Substitutions in a nanobody against a peptidylprolyl isomerase

The target is a peptidylprolyl isomerase from a candidate division KSB1 bacterium.

Target sequence: MKPEADHIEVQHILIGFYGSLPGQSLNRPQSEAEALAKQVFEQAQQGADFDALVRQYSNDAYPGRYKLANAGVATTEGEYDRRMMVTGFGDVAFQLEVGEIGMAAYDPEKSKYGWHIIKRLQ

Starting nanobody, numbered sequentially along the chain: QVQLAESGGGLVQPGGSLRLSCSASGGISSNFDMGWYRQAPGKQRELVASISGSSRTITNYADSVKGRFTISRDNVEKRVYLEMNNLKPEDTAVYYCNAASGVFDYWGQGTQVTVSS

Backbone model:
């Protein structure tokens, strides 16, 4: 496993499904959310404008940008502790190189709200 | 560290009422979705009620509590409430406050609600 940075900044696209986000009434079934997530991930990896993809597809609030401090690292102003994150999101985010895009797939325990397509910005 | 603190649980007779409150501190904002879940011994934790933090307010209720429970929130005080009326023995459980923003998933420590004569 690669050494992880102490501080990162990421942007993400959340793709949820029917019942996955308690405050939202999403209609797509889980299988369609999976297919959409893979399609959007491929577009992002092929160089599509990531910020535009966030606006178009994300079920999280735009811009979906988060400054994160790793577990055991003191947070600075505007940062969130990694340990407060959905586990799958944090695990992918801290393994990305700057500019790299990854995906935390839906998992009922580790990524229960859906798929996160994650770009490391810094 | 983010913390959610529940209060208002207790022992009540069937047909009675309780009001649960959850306060949020440490970086939870008004744009978080908030809700109440419950877990009875030996059972999985289940959604009771939720209320959105999005630009459009959306509430959802478990079928078993519709018409008896009401969720509301105070964005100024950063609180969420669950008004529980016409309580039944099957409502007995530990009730947990939840706050989530799509990347965060915070839980309180829970408050016991017991409905028994």

All structures and changes in binding described here come from computation, not measurement.

1. What happens when the binder's isoleucine 58 to glutamine, valine 103 to lysine and phenylalanine 104 to isoleucine are combined? The variant scores below the reference, the best design so far, which here is the starting nanobody. In CDR3, Val103 originally packs against target His12, Tyr66, Met85 and Phe89, and Phe104 against target Tyr66, Tyr80, Met84 and Met85. Ile58, in CDR2, only grazes target Gly23. The variant cannot be placed reliably. A charge in Val103's largely nonpolar pocket is a plausible cause, though not an isolated one.

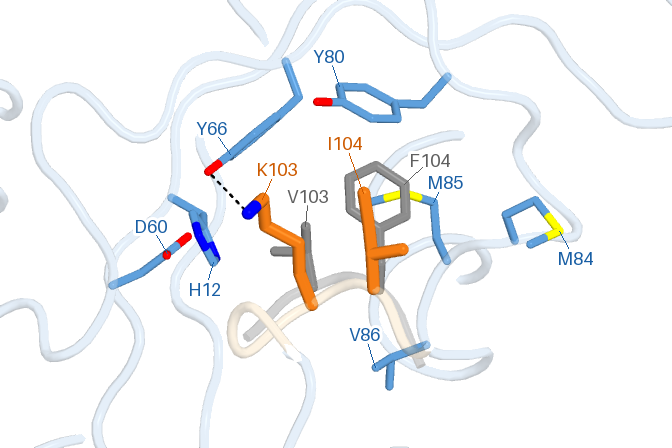
Valine 103 to lysine and phenylalanine 104 to isoleucine near target His12, Tyr66 and Met85, with old side chains gray, new ones orange and target residues blue. Here and below, any dashes link polar atoms that lie close in one sampled model; the description keeps to bonds found in a majority of the models.

2. How does asparagine 98 to glutamine in CDR3 compare? Predicted affinity is about the same, so the reference stays. The longer amide trades a faint contact with target Tyr113 for an equally faint one with target Lys112.

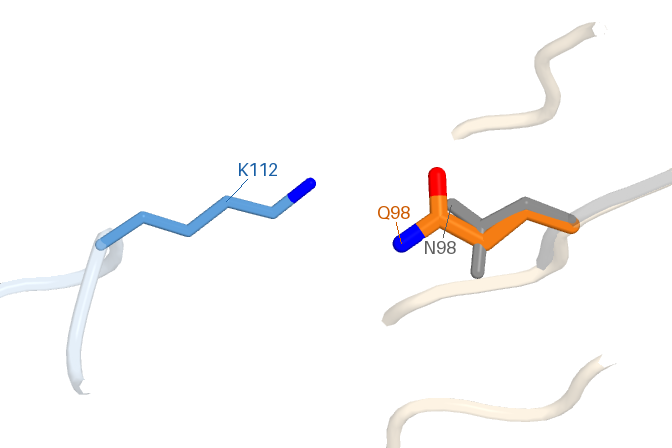
Asparagine 98 to glutamine near target Lys112, with the old binder laid onto the new pose.

3. What does aspartate 105 to tryptophan in CDR3 do? It is expected to reduce affinity and is dropped. Asp105 hydrogen-bonds to target Tyr113 and rests against it, whereas the variant has no dependable pose. The bulky indole may fit poorly where a small polar group sat.

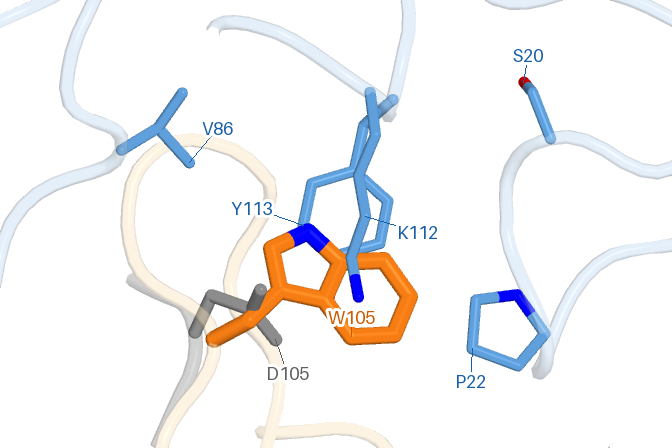
Aspartate 105 to tryptophan near target Val86, Lys112 and Tyr113, with the variant laid onto the earlier pose.

4. What follows from glycine 102 to alanine, valine 103 to proline and aspartate 105 to asparagine, all in CDR3? The variant scores about level with the reference and is not kept. Pro103, compact and nonpolar, preserves valine's packing and its backbone hydrogen bond with target Val86. Asn105 leaves target Tyr113, hydrogen-bonding instead to target Lys112 and the Met84 backbone. Target Tyr113 loses binder Ala100 but gains packing from Ala102 and a hydrogen bond from the Phe104 backbone. These exchanges appear to balance.

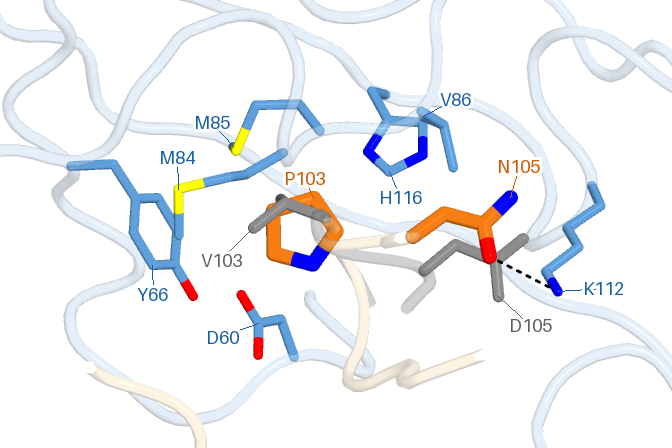
Valine 103 to proline and aspartate 105 to asparagine near target Tyr66, Met84, Val86 and Lys112.

5. How does valine 103 to phenylalanine fare by itself? The variant is predicted to bind more weakly and is discarded. Valine sits among target His12, Tyr66, Met85 and Phe89, but with phenylalanine no trustworthy pose emerges. Both are nonpolar, so size or shape is the likely difficulty.

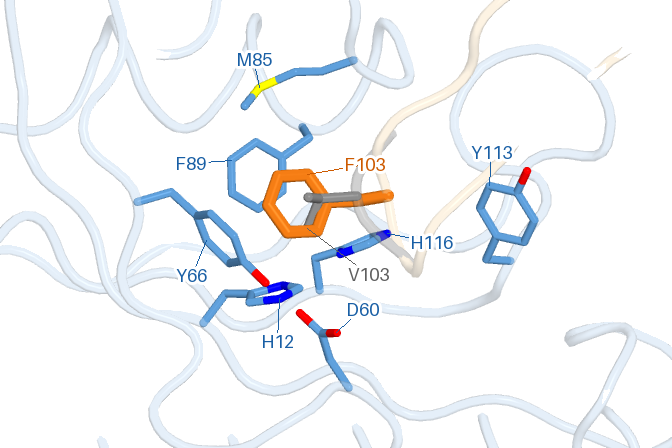
Valine 103 to phenylalanine near target His12, Tyr66, Met85 and Phe89.

6. What comes of serine 52 to alanine in CDR2, with glycine 102 to alanine and phenylalanine 104 to isoleucine? Predicted affinity is essentially unchanged, and the reference stands. Binder position 52 still just brushes target Gly23, while Ala102 now meets target Asp60. Ile104 keeps target Tyr80 and Met85 but gives up Tyr66 and Met84, and binder Ala100 leaves target Tyr113. Isoleucine is tolerated in this company, which points further toward Lys103 in trial 1.

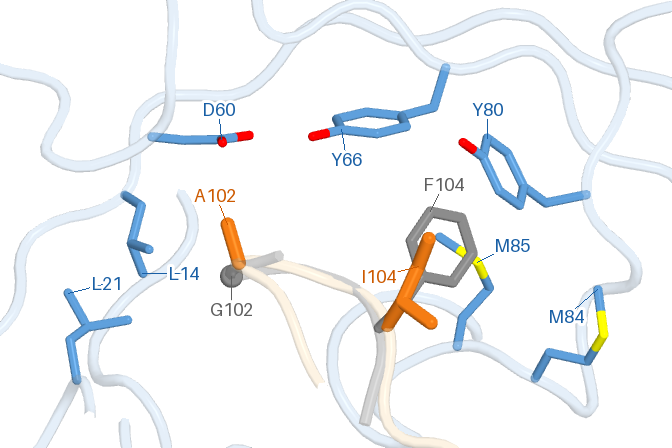
Phenylalanine 104 to isoleucine and glycine 102 to alanine near target Asp60, Tyr80 and Met85.

7. Where do glycine 102 to valine, valine 103 to phenylalanine and aspartate 105 to glutamate leave the binder? It scores below the reference, which is retained. The original residues touch the target around Phe89 and Tyr113, but their replacements have no reliable placement. Phe103 alone had this effect in trial 5, so the other two substitutions cannot be judged.

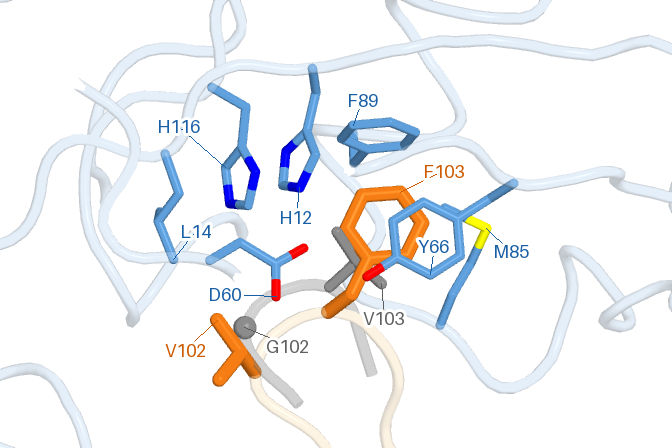
Valine 103 to phenylalanine and glycine 102 to valine near target His12, Leu14, Tyr66 and Phe89.

8. What is the effect of isoleucine 58 to serine, valine 103 to arginine and aspartate 105 to valine? Together they are expected to reduce affinity, and none is kept. The pose is too uncertain to read. Arginine brings length and charge to valine's nonpolar site, and Val105 lacks the carboxylate that bonded to target Tyr113. Either could contribute.

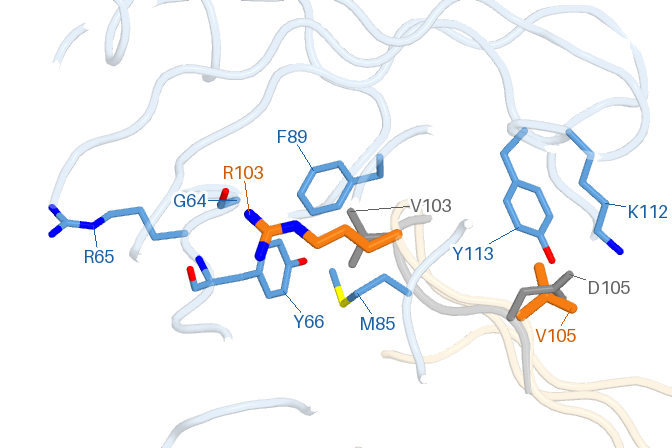
Valine 103 to arginine and aspartate 105 to valine near target Tyr66, Phe89 and Tyr113, with the variant laid onto the earlier pose.

9. What does threonine 57 to glycine in CDR2 do? It is expected to enhance affinity, and the variant becomes the reference. Neither residue makes lasting contact with the target. Elsewhere, binder Asp33 gains a hydrogen bond to target Tyr113, and binder Val103 reaches target His116. Glycine's backbone freedom may let the loops settle differently, an indirect effect.

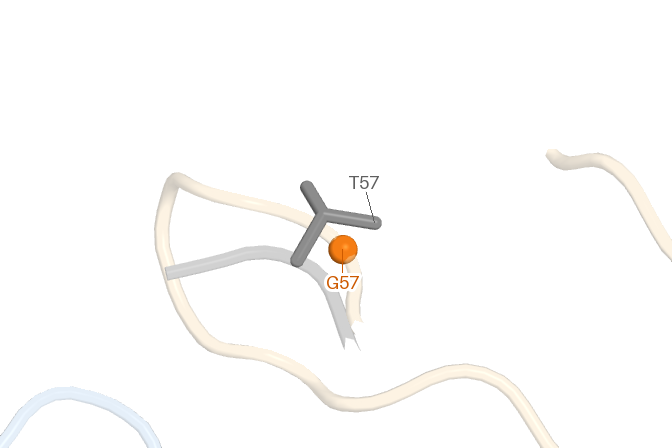
Threonine 57 to glycine, with the old binder laid onto the new pose and no target residue close enough to draw.

10. How do asparagine 31 to valine in CDR1, serine 54 to tyrosine in CDR2 and glycine 102 to glutamate perform together? Binding is predicted to be weaker, so the Gly57 reference remains. Val31 loses a light touch on target Pro22 and Gly23, while Tyr54 settles against that glycine. Glu102 packs on target Leu14, Leu21 and Asp60, bringing two negative charges close. Binder Gln1 also leaves target Tyr80, and Val103 leaves target His116. Repulsion is a reasonable suspect, though it is not tested alone.

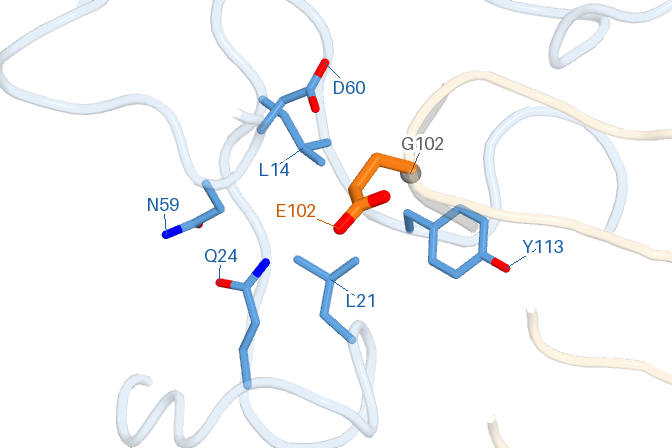
Glycine 102 to glutamate near target Leu14, Leu21 and Asp60.

11. What results from serine 29 to aspartate and phenylalanine 32 to tyrosine in CDR1, plus serine 54 to glycine? The variant scores above the reference and replaces it, carrying all three forward. Binder positions 29 and 32 have no persistent target contact before or after, and position 54 still only skims target Pro22 and Gly23. The contacts do not explain the gain, and no single substitution can be credited.

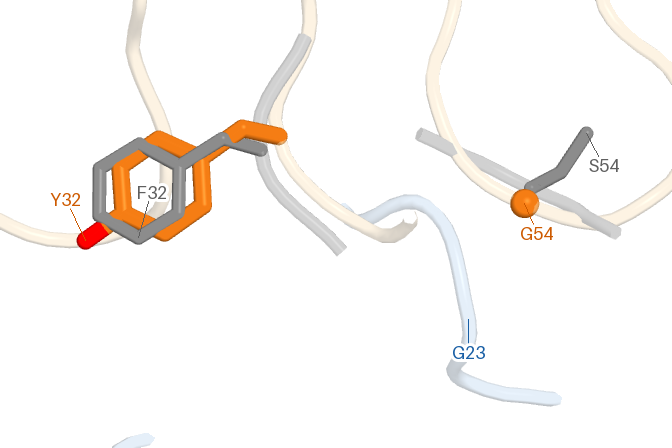
Serine 54 to glycine and phenylalanine 32 to tyrosine, shown with target Gly23.

12. What happens with phenylalanine 104 to histidine? The variant is predicted to bind far more weakly and is set aside. Phe104 lies against target Tyr66, Tyr80 and Met85, while histidine yields no credible pose. Since isoleucine was tolerated in trial 6, this patch probably needs hydrophobic character more than a ring, and imidazole may be too polar.

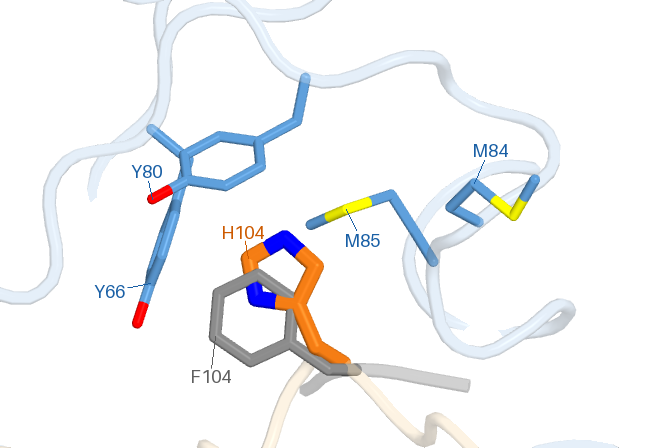
Phenylalanine 104 to histidine near target Tyr66, Tyr80, Met84 and Met85.

13. How does serine 101 to tyrosine in CDR3 compare? Tighter binding is predicted, making this the new reference. Serine only grazes target Tyr113. Tyrosine packs against target Leu21 and Pro22 and hydrogen-bonds to target Gln24 and the Pro22 backbone. A ring tipped with a hydroxyl seems well matched to this loop's mix of nonpolar and polar groups.

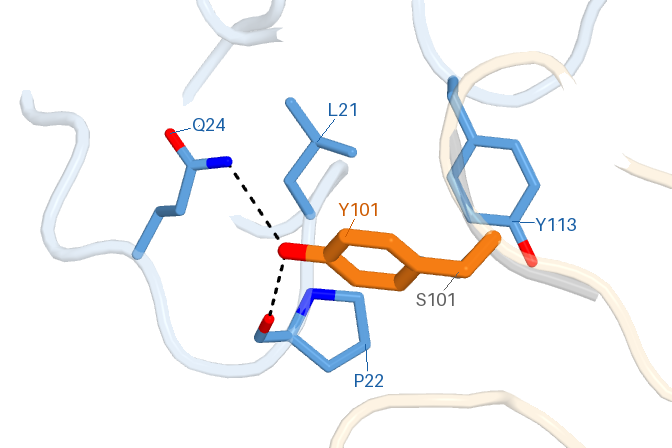
Serine 101 to tyrosine near target Leu21, Pro22, Gln24 and Tyr113.

14. What does aspartate 33 to threonine in CDR1 do? It scores below the reference and is not adopted. By now Asp33 forms a salt bridge with target Lys112, besides hydrogen-bonding to and packing on target Tyr113. Neutral threonine keeps only a faint contact with that tyrosine, suggesting that the carboxylate matters.

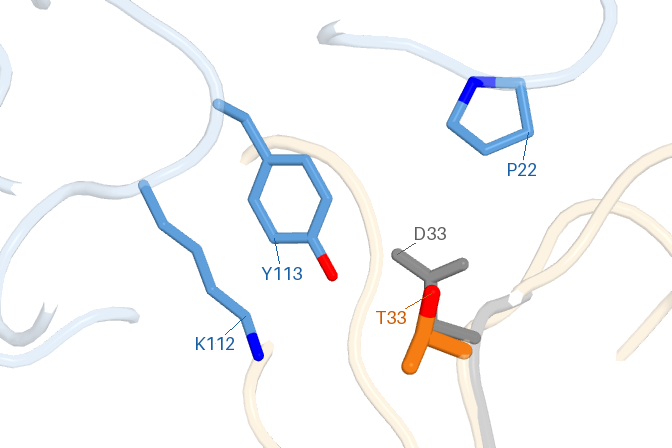
Aspartate 33 to threonine near target Pro22, Lys112 and Tyr113.

15. What about glycine 102 to methionine? Predicted affinity hardly moves, so glycine stays. Methionine turns glycine's glancing contacts into packing on target Leu14, Leu21 and Asp60. However, binder Tyr101 loses its hydrogen bond to target Gln24, and Val103 loses target His116. Filling this space apparently costs the neighbors about as much as it gains.

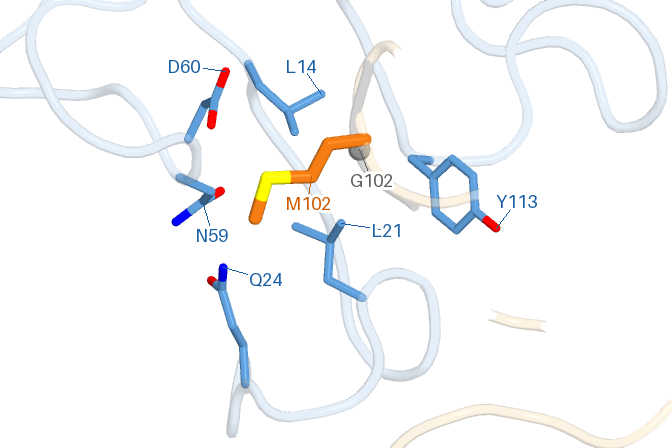
Glycine 102 to methionine near target Leu14, Leu21, Gln24 and Asp60.

16. How does valine 103 to phenylalanine fare in the current reference? It is expected to reduce affinity, and valine is retained. Unlike in trial 5, the pose holds: Phe103 keeps target His12, Tyr66, Met85 and Phe89 and the backbone bond with target Val86. Yet it loses target His116, and binder Phe104 loses target Tyr66, consistent with a ring that crowds the site.

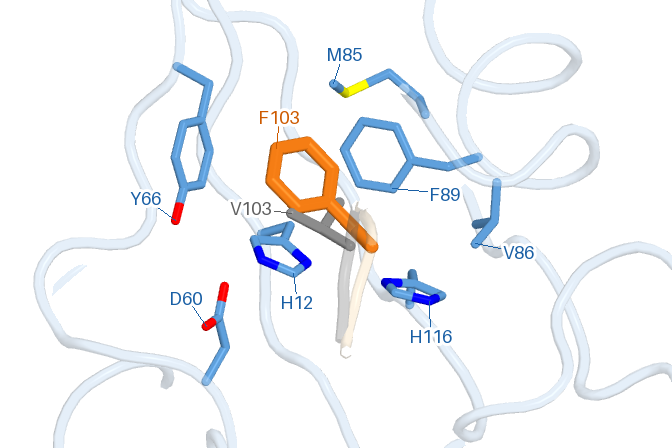
Valine 103 to phenylalanine near target His12, Tyr66, Phe89 and His116.

17. What follows from alanine 100 to valine, aspartate 105 to isoleucine and tyrosine 106 to phenylalanine in CDR3? The variant scores below the reference and is dropped. Val100 and Phe106 preserve the contacts with target Tyr113 and Met84, respectively. In this reference Asp105 rests on target Val86 and pairs backbones with target Met84; Ile105 does both and adds packing on target Met84 and Met85. Binder Gln1, however, loses target Tyr80 and its hydrogen bond to the target's Glu79 backbone. That may outweigh the added packing, but the responsible substitution is unclear.

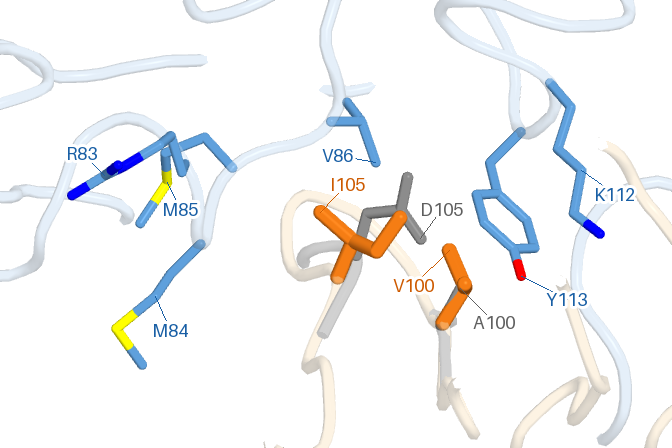
Aspartate 105 to isoleucine and alanine 100 to valine near target Met84, Met85, Val86 and Tyr113.

The best design is the reference from trial 13, which scores far above the start and has a confidently predicted interface. It carries serine 29 to aspartate, phenylalanine 32 to tyrosine, serine 54 to glycine, threonine 57 to glycine and serine 101 to tyrosine.

Final sequence: QVQLAESGGGLVQPGGSLRLSCSASGGIDSNYDMGWYRQAPGKQRELVASISGGSRGITNYADSVKGRFTISRDNVEKRVYLEMNNLKPEDTAVYYCNAAYGVFDYWGQGTQVTVSS

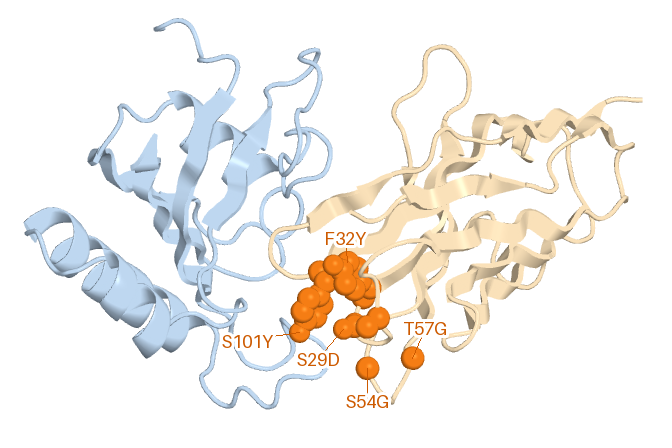
The whole final complex, with the target pale blue, the binder pale orange and side chains that differ from the start as orange spheres.

The predictions favor an interface carried mainly by CDR3. Binder position 103 suits a compact nonpolar residue such as valine, among target His12, Tyr66, Met85, Phe89 and His116. Position 104 suits a hydrophobic one such as phenylalanine, against target Tyr66, Tyr80 and Met85. Tyrosine at 101 engages the target's Leu21 to Gln24 loop, and aspartate at 33 pairs with target Lys112 and Tyr113. Backbone hydrogen bonds from binder positions 100, 103 and 105 to target Tyr113, Val86 and Met84, respectively, support this core. Glycine suffices at binder position 102 and is favored at 57, outside the contact surface.

The predictions argue against phenylalanine at binder position 103, threonine at 33, tryptophan at 105 and, most strongly, histidine at 104. Positive charge at 103 and negative charge at 102, beside target Asp60, also look unfavorable, though both appear only alongside other substitutions.